Engineer: The target is excisionase from Streptomyces: MGSTLIPKINLSIPETVSASGIGRTTLFALIKTGELQSIKIGSRRYIPVAALNEYLERLREEQNGGAAA

The starting minibinder is: SREDLLIILEYIMMEFNESPEEKRIKKMAEETYNLVKRRERASRIRRKAMKLKRLLLKYMRKSPNYEDIEMTIMTLEESVAEAEAEERLELLQ

Modelled complex:
């Protein structure tokens, strides 16, 4: 039994909405401001999984760090 | 909402900027954006946004990025409807 899955390392915009729970308008704002890194490969824009994870980790820290009080 | 509408229009202006067809989309998005910033009536904004939607639909038919553009159109439509609702509430004051 071997692995039949190759992990995605870049997500399309619809895939990012589906995988992350980030709302559509929020995602567009994050891409536009650069808060969420994205790259173009050919004509299509992708969000690297590493960039998504970094953003989500920062968000978690901001919410939990502030809530410590 | 008006703010959500500004967000999606700025995204469109950033994303569509290379080919002549894309530049027409960008210019229409810019015109729509300016109407929103000037607080023009929602009916005028909707009319321009519908022209923008038609350009995006035409572009989508030629594009391998169909799903991305569809999501952009959906977000534009929702934001216009929300801006209309905001205007209606403001007029009831």
């Amino acid at each position: 039994m071997g692995s039949t899955l190759i992990p995605k390392i870049n997500l399309s915009i619809p895939e990012t909405v589906s995988a992350s729970g980030i709302g559509r308008t929020t995602l567009f704002a994050l891409i536009k401001t650069g808060e969420l890194q994205s790259i173009k490969i050919g004509s299509r824009r992708y969000i690297p999984v590493a960039a998504l994870n970094e953003y989500l980790e920062r968000l978690r820290e901001e919410q939990n760090g502030g809530a410590a009080a | 909402s008006r703010e959500d509408l500004l967000i999606i229009l700025e995204y469109i202006m950033m994303e569509f900027n290379e080919s002549p067809e894309e530049k027409r989309i960008k210019k229409m998005a810019e015109e729509t954006y300016n109407l929103v910033k000037r607080r023009e009536r929602a009916s005028r904004i909707r009319r321009k946004a519908m022209k923008l939607k038609r350009l995006l639909l035409k572009y989508m038919r030629k594009s391998p990025n169909y799903e991305d553009i569809e999501m952009t159109i959906m977000t534009l439509e929702e934001s216009v409807a929300e801006a209309e609702a905001e205007e209606r509430l403001e007029l009831l004051q």

All structures and binding outcomes here are predictions, with no affinity measurements behind them.

Would Ile8Leu with Glu78Asp tighten or loosen the binder's grip? Ile8, in its first helix, rests on the target's Phe28, and Glu78, in its fourth, forms a salt bridge with the target's Arg24.

Analyst: Neither, the predictions suggest. Both contacts survive these conservative swaps, while peripheral ones shift. The starting design remains the template, the best so far, which only an improvement replaces.

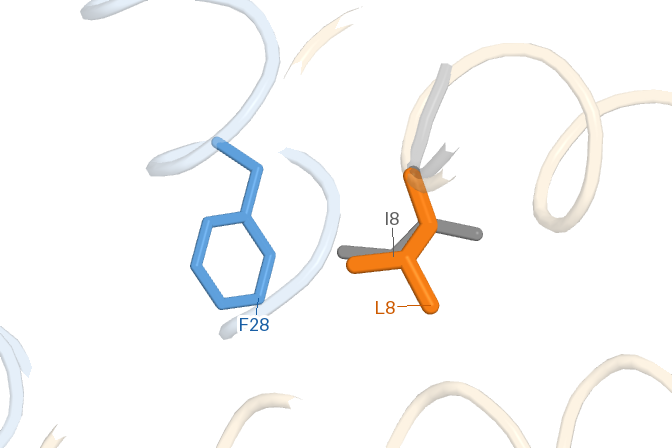
Ile8Leu beside the target's Phe28, with the old side chain gray, the new one orange and target residues blue. Each close-up shows one of several predicted models, with close polar atoms joined by dashes; the text follows the consensus of the predictions, so the two can differ.

Engineer: Is the Glu15Leu, Glu18Leu, Glu67Asn, Glu78Gln mutant a weaker or stronger partner? Glu15 and Glu78 pair with the target's Arg45 and Arg24; Glu18 and Glu67 only graze the target.

Analyst: Much weaker, as modelled, with no reliable binding position. Stripping so much negative charge probably suits this basic surface poorly, though no single mutation can be blamed.

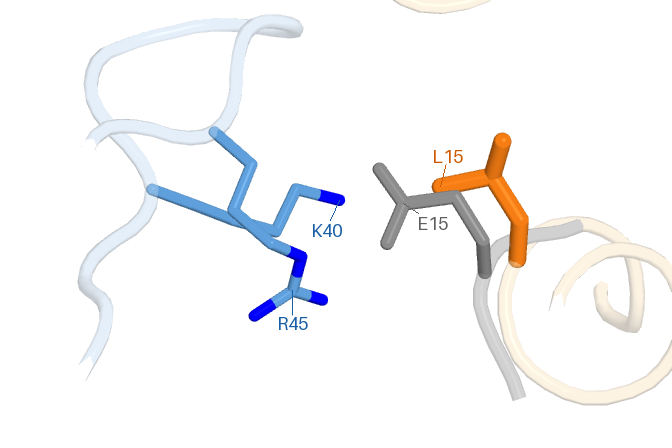
Glu15Leu with the target's Lys40 and Arg45.

Engineer: Assess whether Lys23Arg with Asn65Ala damages binding. Lys23 has no lasting target contact. Asn65, in a loop, hydrogen-bonds to the backbone of the target's Ser43 and leans on its Arg44.

Analyst: It doesn't; predicted binding improves, and this becomes the template. Ala65 loses the hydrogen bond but stays against Arg44, which gains a salt bridge from the binder's Glu67. A smaller residue may help the loop settle, but the first mutant gained that bridge without benefit, and Arg23 could contribute indirectly.

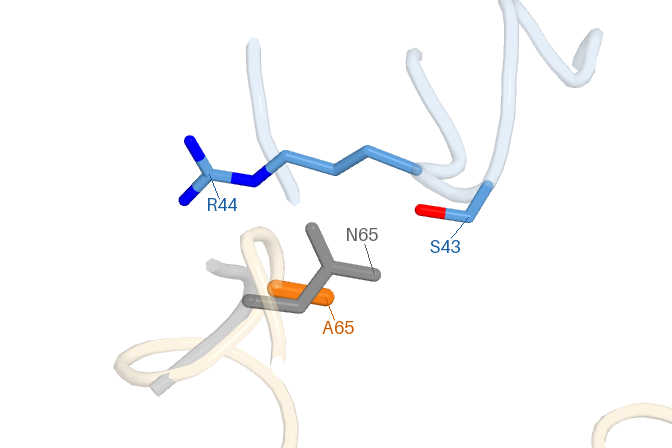
Asn65Ala with the target's Ser43 and Arg44.

Engineer: Would Tyr33Ala with Met74Ala tighten or loosen the grip? Tyr33, in the second helix, makes no steady target contact; Met74 lies against the target's Arg24.

Analyst: Neither, by prediction. Ala74 scarcely reaches Arg24, so methionine's packing there seems dispensable.

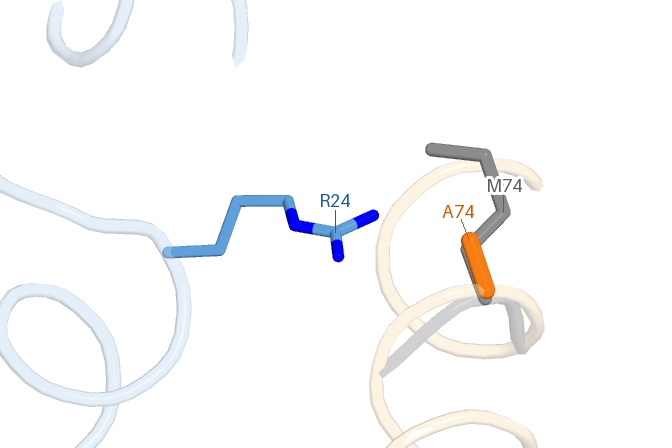
Met74Ala beside the target's Arg24.

Engineer: Is the Tyr11Met, Glu15Arg, Ala65Ser, Glu78Gln mutant weaker or stronger? On the target, Tyr11 touches Phe28, Glu15 bridges to Arg45, Ala65 meets Arg44 and Glu78 bridges to Arg24.

Analyst: Far weaker, the predictions say, and no convincing complex emerges. Arg15 may repel Arg45, while an aromatic ring and another acid disappear too.

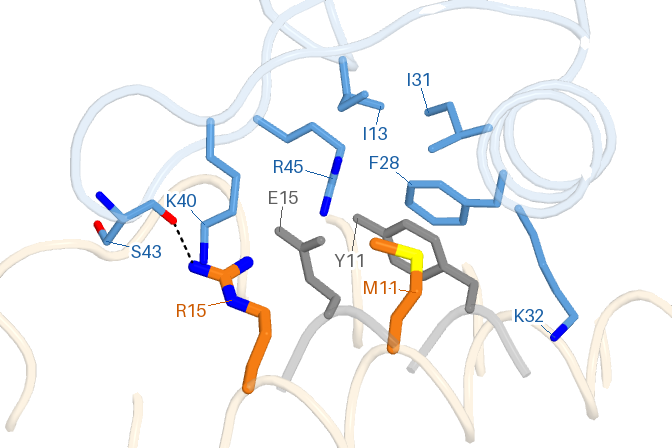
Tyr11Met and Glu15Arg with target residues including Phe28, Lys40 and Arg45.

Engineer: Assess whether Asp68Glu with Thr72Phe damages binding. Both are in the fourth helix, where Asp68 nestles against the target's Arg44 in a salt bridge and Thr72 just brushes its Phe28.

Analyst: It does; predicted binding suffers badly. Phe72 reaches Phe28, but Glu68 moves to the target's Ile13, and both it and the binder's Glu67 lose their Arg44 bridges. Keeping the charge is apparently insufficient when added length or neighbouring bulk alters the geometry.

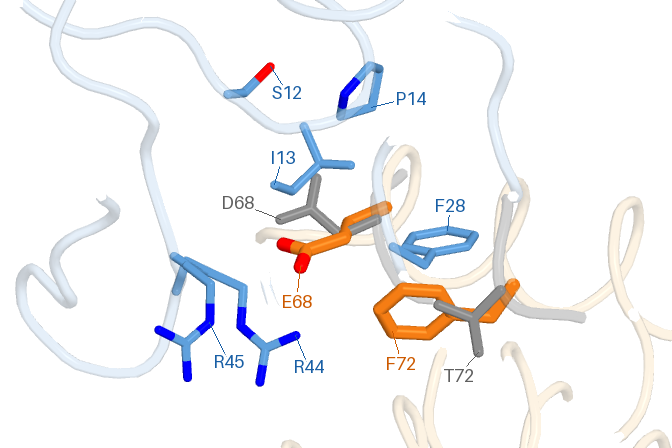
Asp68Glu and Thr72Phe with target residues including Ile13, Phe28 and Arg44.

Engineer: Would Tyr11Trp with Pro64Val tighten or loosen the grip? Tyr11 sits on the target's Phe28, and loop residue Pro64 skims its Ser43 and Arg44.

Analyst: Loosen it greatly, as computed. Trp11 spreads across the target's Ile13, Phe28, Ile31 and Arg45, but the binder's Met71 loses Phe28. The larger ring may crowd that patch, or losing proline may slacken the loop.

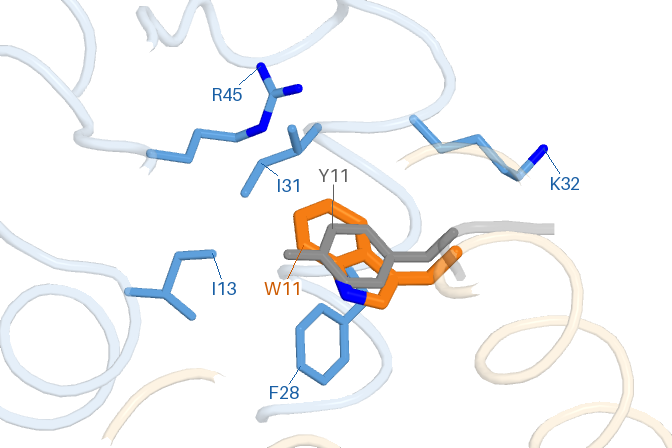
Tyr11Trp with target residues including Ile13, Phe28, Ile31 and Arg45.

Engineer: Is the Asp4Lys, Lys58Glu, Met71Phe, Met74Leu mutant weaker or stronger? On the target, Asp4 touches Thr25, Met74 touches Arg24, and Met71 spans Pro14, Val17, Arg24 and Phe28. Lys58 has no regular contact.

Analyst: Weaker, it appears from the predictions. Lys4 keeps Thr25, but Phe71 loses Phe28 and Leu74 hardly meets Arg24. A rigid ring may fit less well than methionine, and lysine brings positive charge toward a basic target.

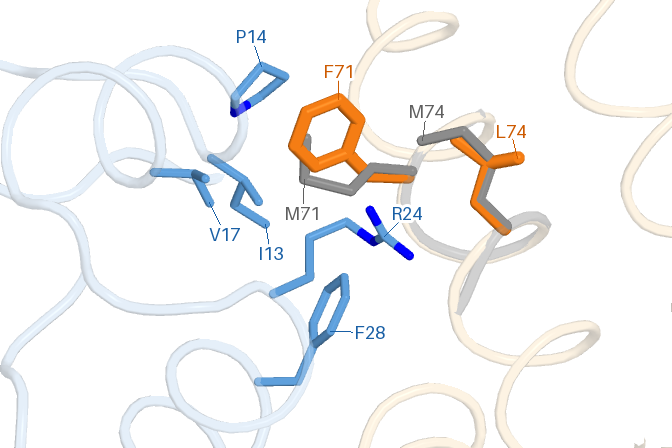
Met71Phe and Met74Leu with target residues including Pro14, Val17, Arg24 and Phe28.

Engineer: Assess whether Tyr11Arg with Glu67Ile damages binding. Tyr11 contacts the target's Phe28, and Glu67 pairs with its Arg44.

Analyst: It does, severely, in the prediction, which finds no dependable arrangement. Putting a charge on a hydrophobic patch and removing a salt bridge could each be costly.

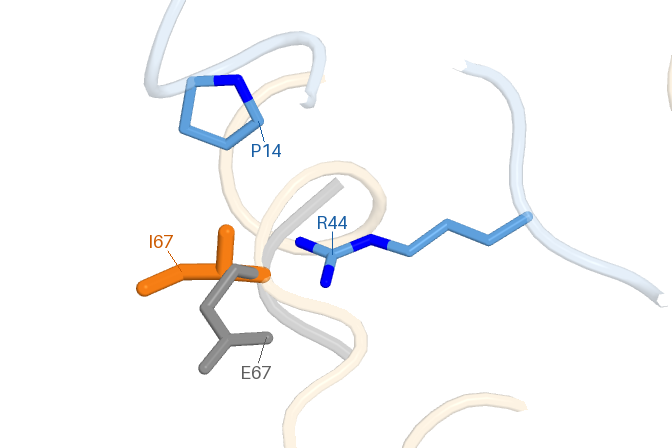
Glu67Ile, laid onto the template's pose, with the target's Pro14 and Arg44.

Engineer: Would Met14Gln with Asp68Trp tighten or loosen the grip? Met14, in the first helix, lies along the target's Lys32; Asp68 bridges to its Arg44.

Analyst: The expected grip is far looser, with no trustworthy placement. Tryptophan cannot supply aspartate's charge, and glutamine may suit lysine's hydrocarbon stem less well than methionine.

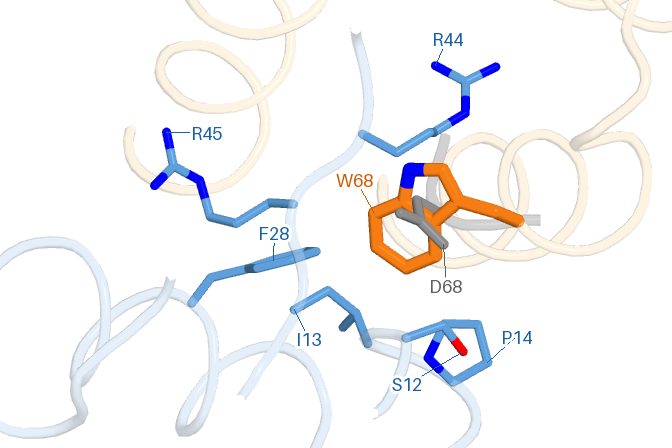
Asp68Trp with target residues including Ile13, Phe28 and Arg44.

Engineer: Is the Ile7Gly, Tyr11Leu mutant weaker or stronger? Ile7 covers the target's Thr25 and Ala29, one helical turn from Tyr11 on the target's Phe28.

Analyst: Much weaker, by prediction, and the binding position is uncertain. Glycine removes a packing side chain and tends to destabilize helices, while leucine may not replace tyrosine's flat ring.

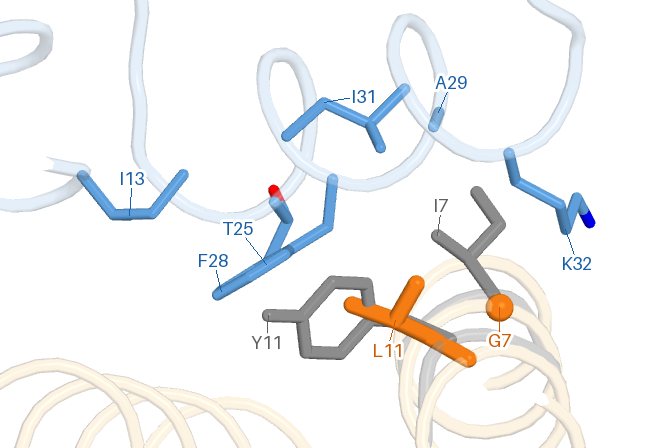
Ile7Gly and Tyr11Leu with target residues including Thr25, Phe28 and Ala29.

Engineer: Assess whether Tyr11Lys with Ala65Val damages binding. The old residues touch the target's Phe28 and Arg44, respectively.

Analyst: It does; modelled binding suffers heavily, leaving no credible complex. Every Tyr11 replacement has fared badly, which suggests its size and shape matter, though each came with other mutations.

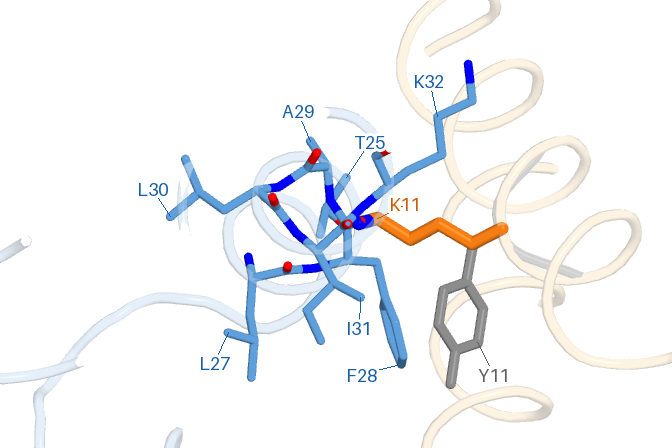
Tyr11Lys, laid onto the template's pose, with target residues including Phe28, Ile31 and Lys32.

Engineer: Would Asp4Glu with Glu15Gln tighten or loosen the grip? Asp4 meets the target's Thr25, and Glu15 pairs with its Arg45.

Analyst: Loosen it, the predictions indicate. Glu4 keeps Thr25, and Gln15 hydrogen-bonds to the target's Lys40, Ser43 and Arg45. Those neutral bonds may not repay the lost salt bridge, though Glu4 could share the cost.

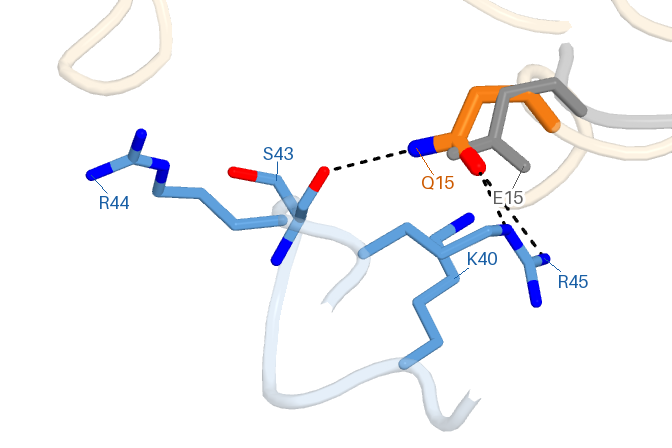
Glu15Gln with the target's Lys40, Ser43, Arg44 and Arg45.

Engineer: Is the Asp4Tyr, Glu10Gln mutant weaker or stronger? These first-helix residues touch the target's Thr25 and Lys32, respectively.

Analyst: Weaker, as computed. Both contacts persist, so they don't explain it; reduced negative charge is a plausible cause.

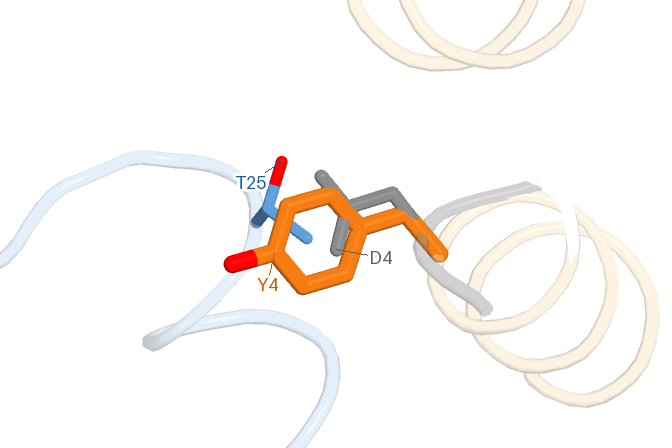
Asp4Tyr beside the target's Thr25.

Engineer: Assess whether Leu57Val, Thr72Ile, Met74Ala and Glu78Asp together damage binding. Leu57, in the third helix, has no steady target contact. Thr72 grazes the target's Phe28, while Met74 and Glu78 engage its Arg24.

Analyst: They don't; predicted binding improves, making this the template. Ile72 packs against Phe28, Ala74 largely withdraws from Arg24, and Asp78 keeps the bridge. The binder's Glu15 also pairs with the target's Lys40. Ile72's hydrophobic contact is a tempting explanation, since Met74Ala and Glu78Asp appeared in neutral mutants, but nothing isolates it.

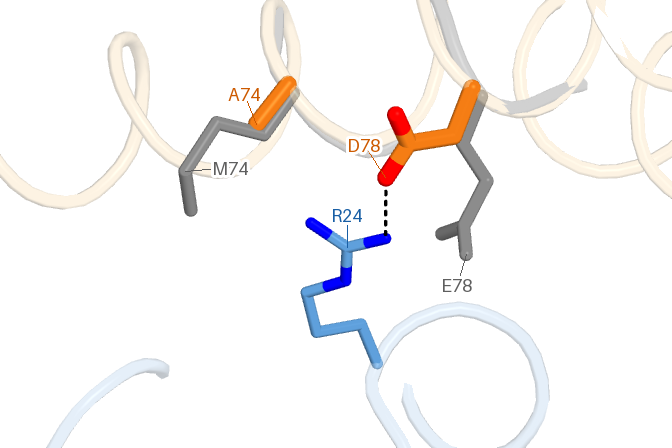
Glu78Asp and Met74Ala beside the target's Arg24.

Engineer: Would Asp68Leu with Ile72Leu tighten or loosen the grip? Asp68 bridges to the target's Arg44, and Ile72 rests on its Phe28.

Analyst: Loosen it, according to the predictions. Both leucines touch Phe28, and Leu68 reaches the target's Ile13, but the Arg44 and Lys40 salt bridges vanish. Extra hydrophobic contact seems a poor exchange for them.

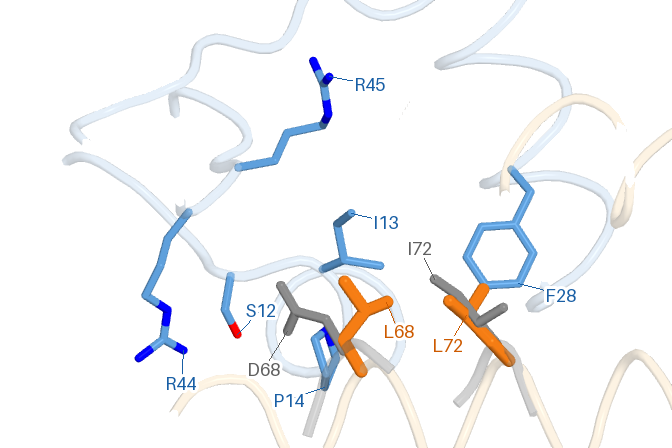
Asp68Leu and Ile72Leu with target residues including Ile13, Phe28 and Arg44.

Engineer: Is the Ile8Ser, Thr75Ile mutant weaker or stronger? Both old residues touch the target's Phe28, from the first and fourth helices.

Analyst: Far weaker, as modelled. Ile75 contacts the target's Arg24 and Phe28, but Ser8 scarcely reaches that ring and the binder's Met71 loses it. Small, polar serine probably leaves a gap, and Ile75 may displace its neighbours.

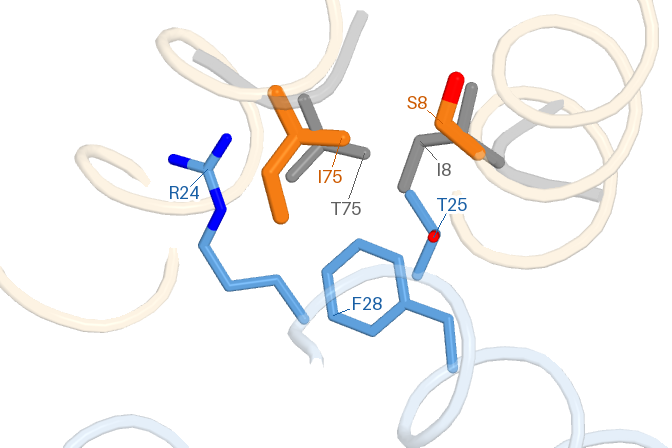
Thr75Ile and Ile8Ser with the target's Arg24, Thr25 and Phe28.

Engineer: Assess whether Met28Ile with Met71Leu damages binding. The binder's Met28, in its second helix, has no lasting target contact; Met71 spans the target's Pro14, Val17, Arg24 and Phe28.

Analyst: It doesn't; predicted binding is stable, and the template stays. Leu71 gives up Val17 but, unlike phenylalanine, retains Phe28, so another aliphatic side chain seems adequate.

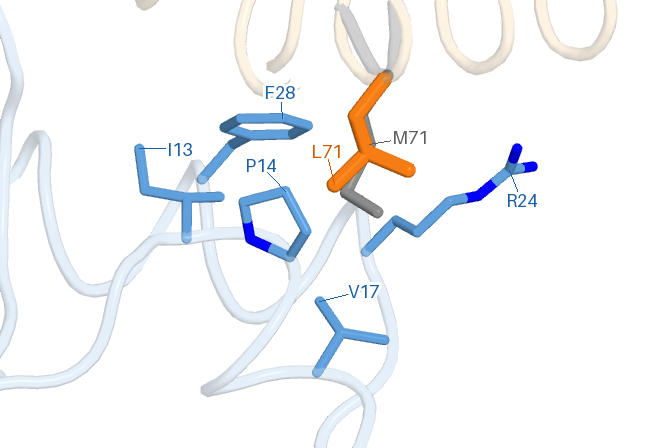
Met71Leu with target residues including Pro14, Val17, Arg24 and Phe28.

Engineer: Would Met28Ile with Arg38Ser tighten or loosen the grip? Neither second-helix residue steadily touches the target.

Analyst: Neither, the predictions suggest. The replacements stay off the interface too, which probably explains the indifference.

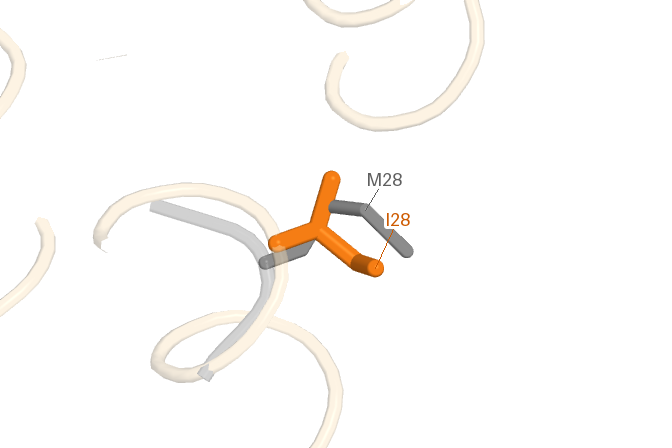
Met28Ile, with no target residue near enough to draw.

Engineer: Which design comes out best?

Analyst: The one carrying Lys23Arg, Leu57Val, Asn65Ala, Thr72Ile, Met74Ala and Glu78Asp. It is predicted to bind far better than the start, with a confidently modelled interface: SREDLLIILEYIMMEFNESPEERRIKKMAEETYNLVKRRERASRIRRKAMKLKRLLVKYMRKSPAYEDIEMIIATLEDSVAEAEAEERLELLQ

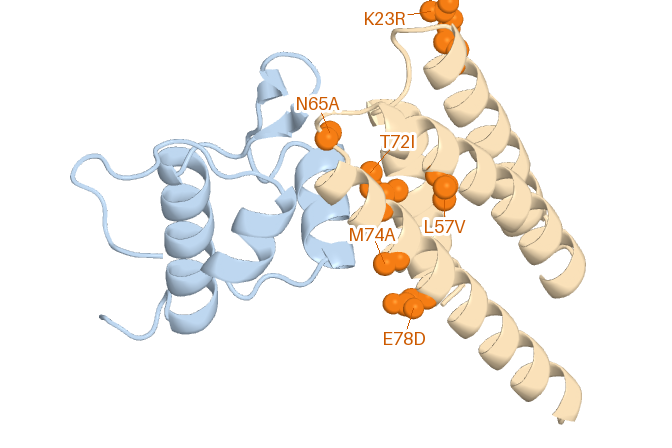
The final complex, with the target pale blue, the binder pale orange and side chains that differ from the start as orange spheres.

Engineer: What does this target want from a binder?

Analyst: The predictions favor a fitted hydrophobic centre ringed by acids, though mutations came in groups, so individual preferences are inferred. Around the target's Phe28, they favor tyrosine at binder position 11, aliphatic side chains at 8, 71 and 72, and threonine at 75. The binder's Ile7 covers the target's Thr25 and Ala29, and Met14 lies along its Lys32.

At the rim, they favor Glu10 facing the target's Lys32, Glu15 facing Lys40 and Arg45, Glu67 and Asp68 facing Arg44, and either acid at 78 facing Arg24. Aspartate is best kept at binder position 4, while alanine suffices at 65 and 74.

They disfavor neutralizing or reversing those acids, putting charged or very small residues into the centre, and forcing larger rings in beside the target's Phe28, even when that adds contacts.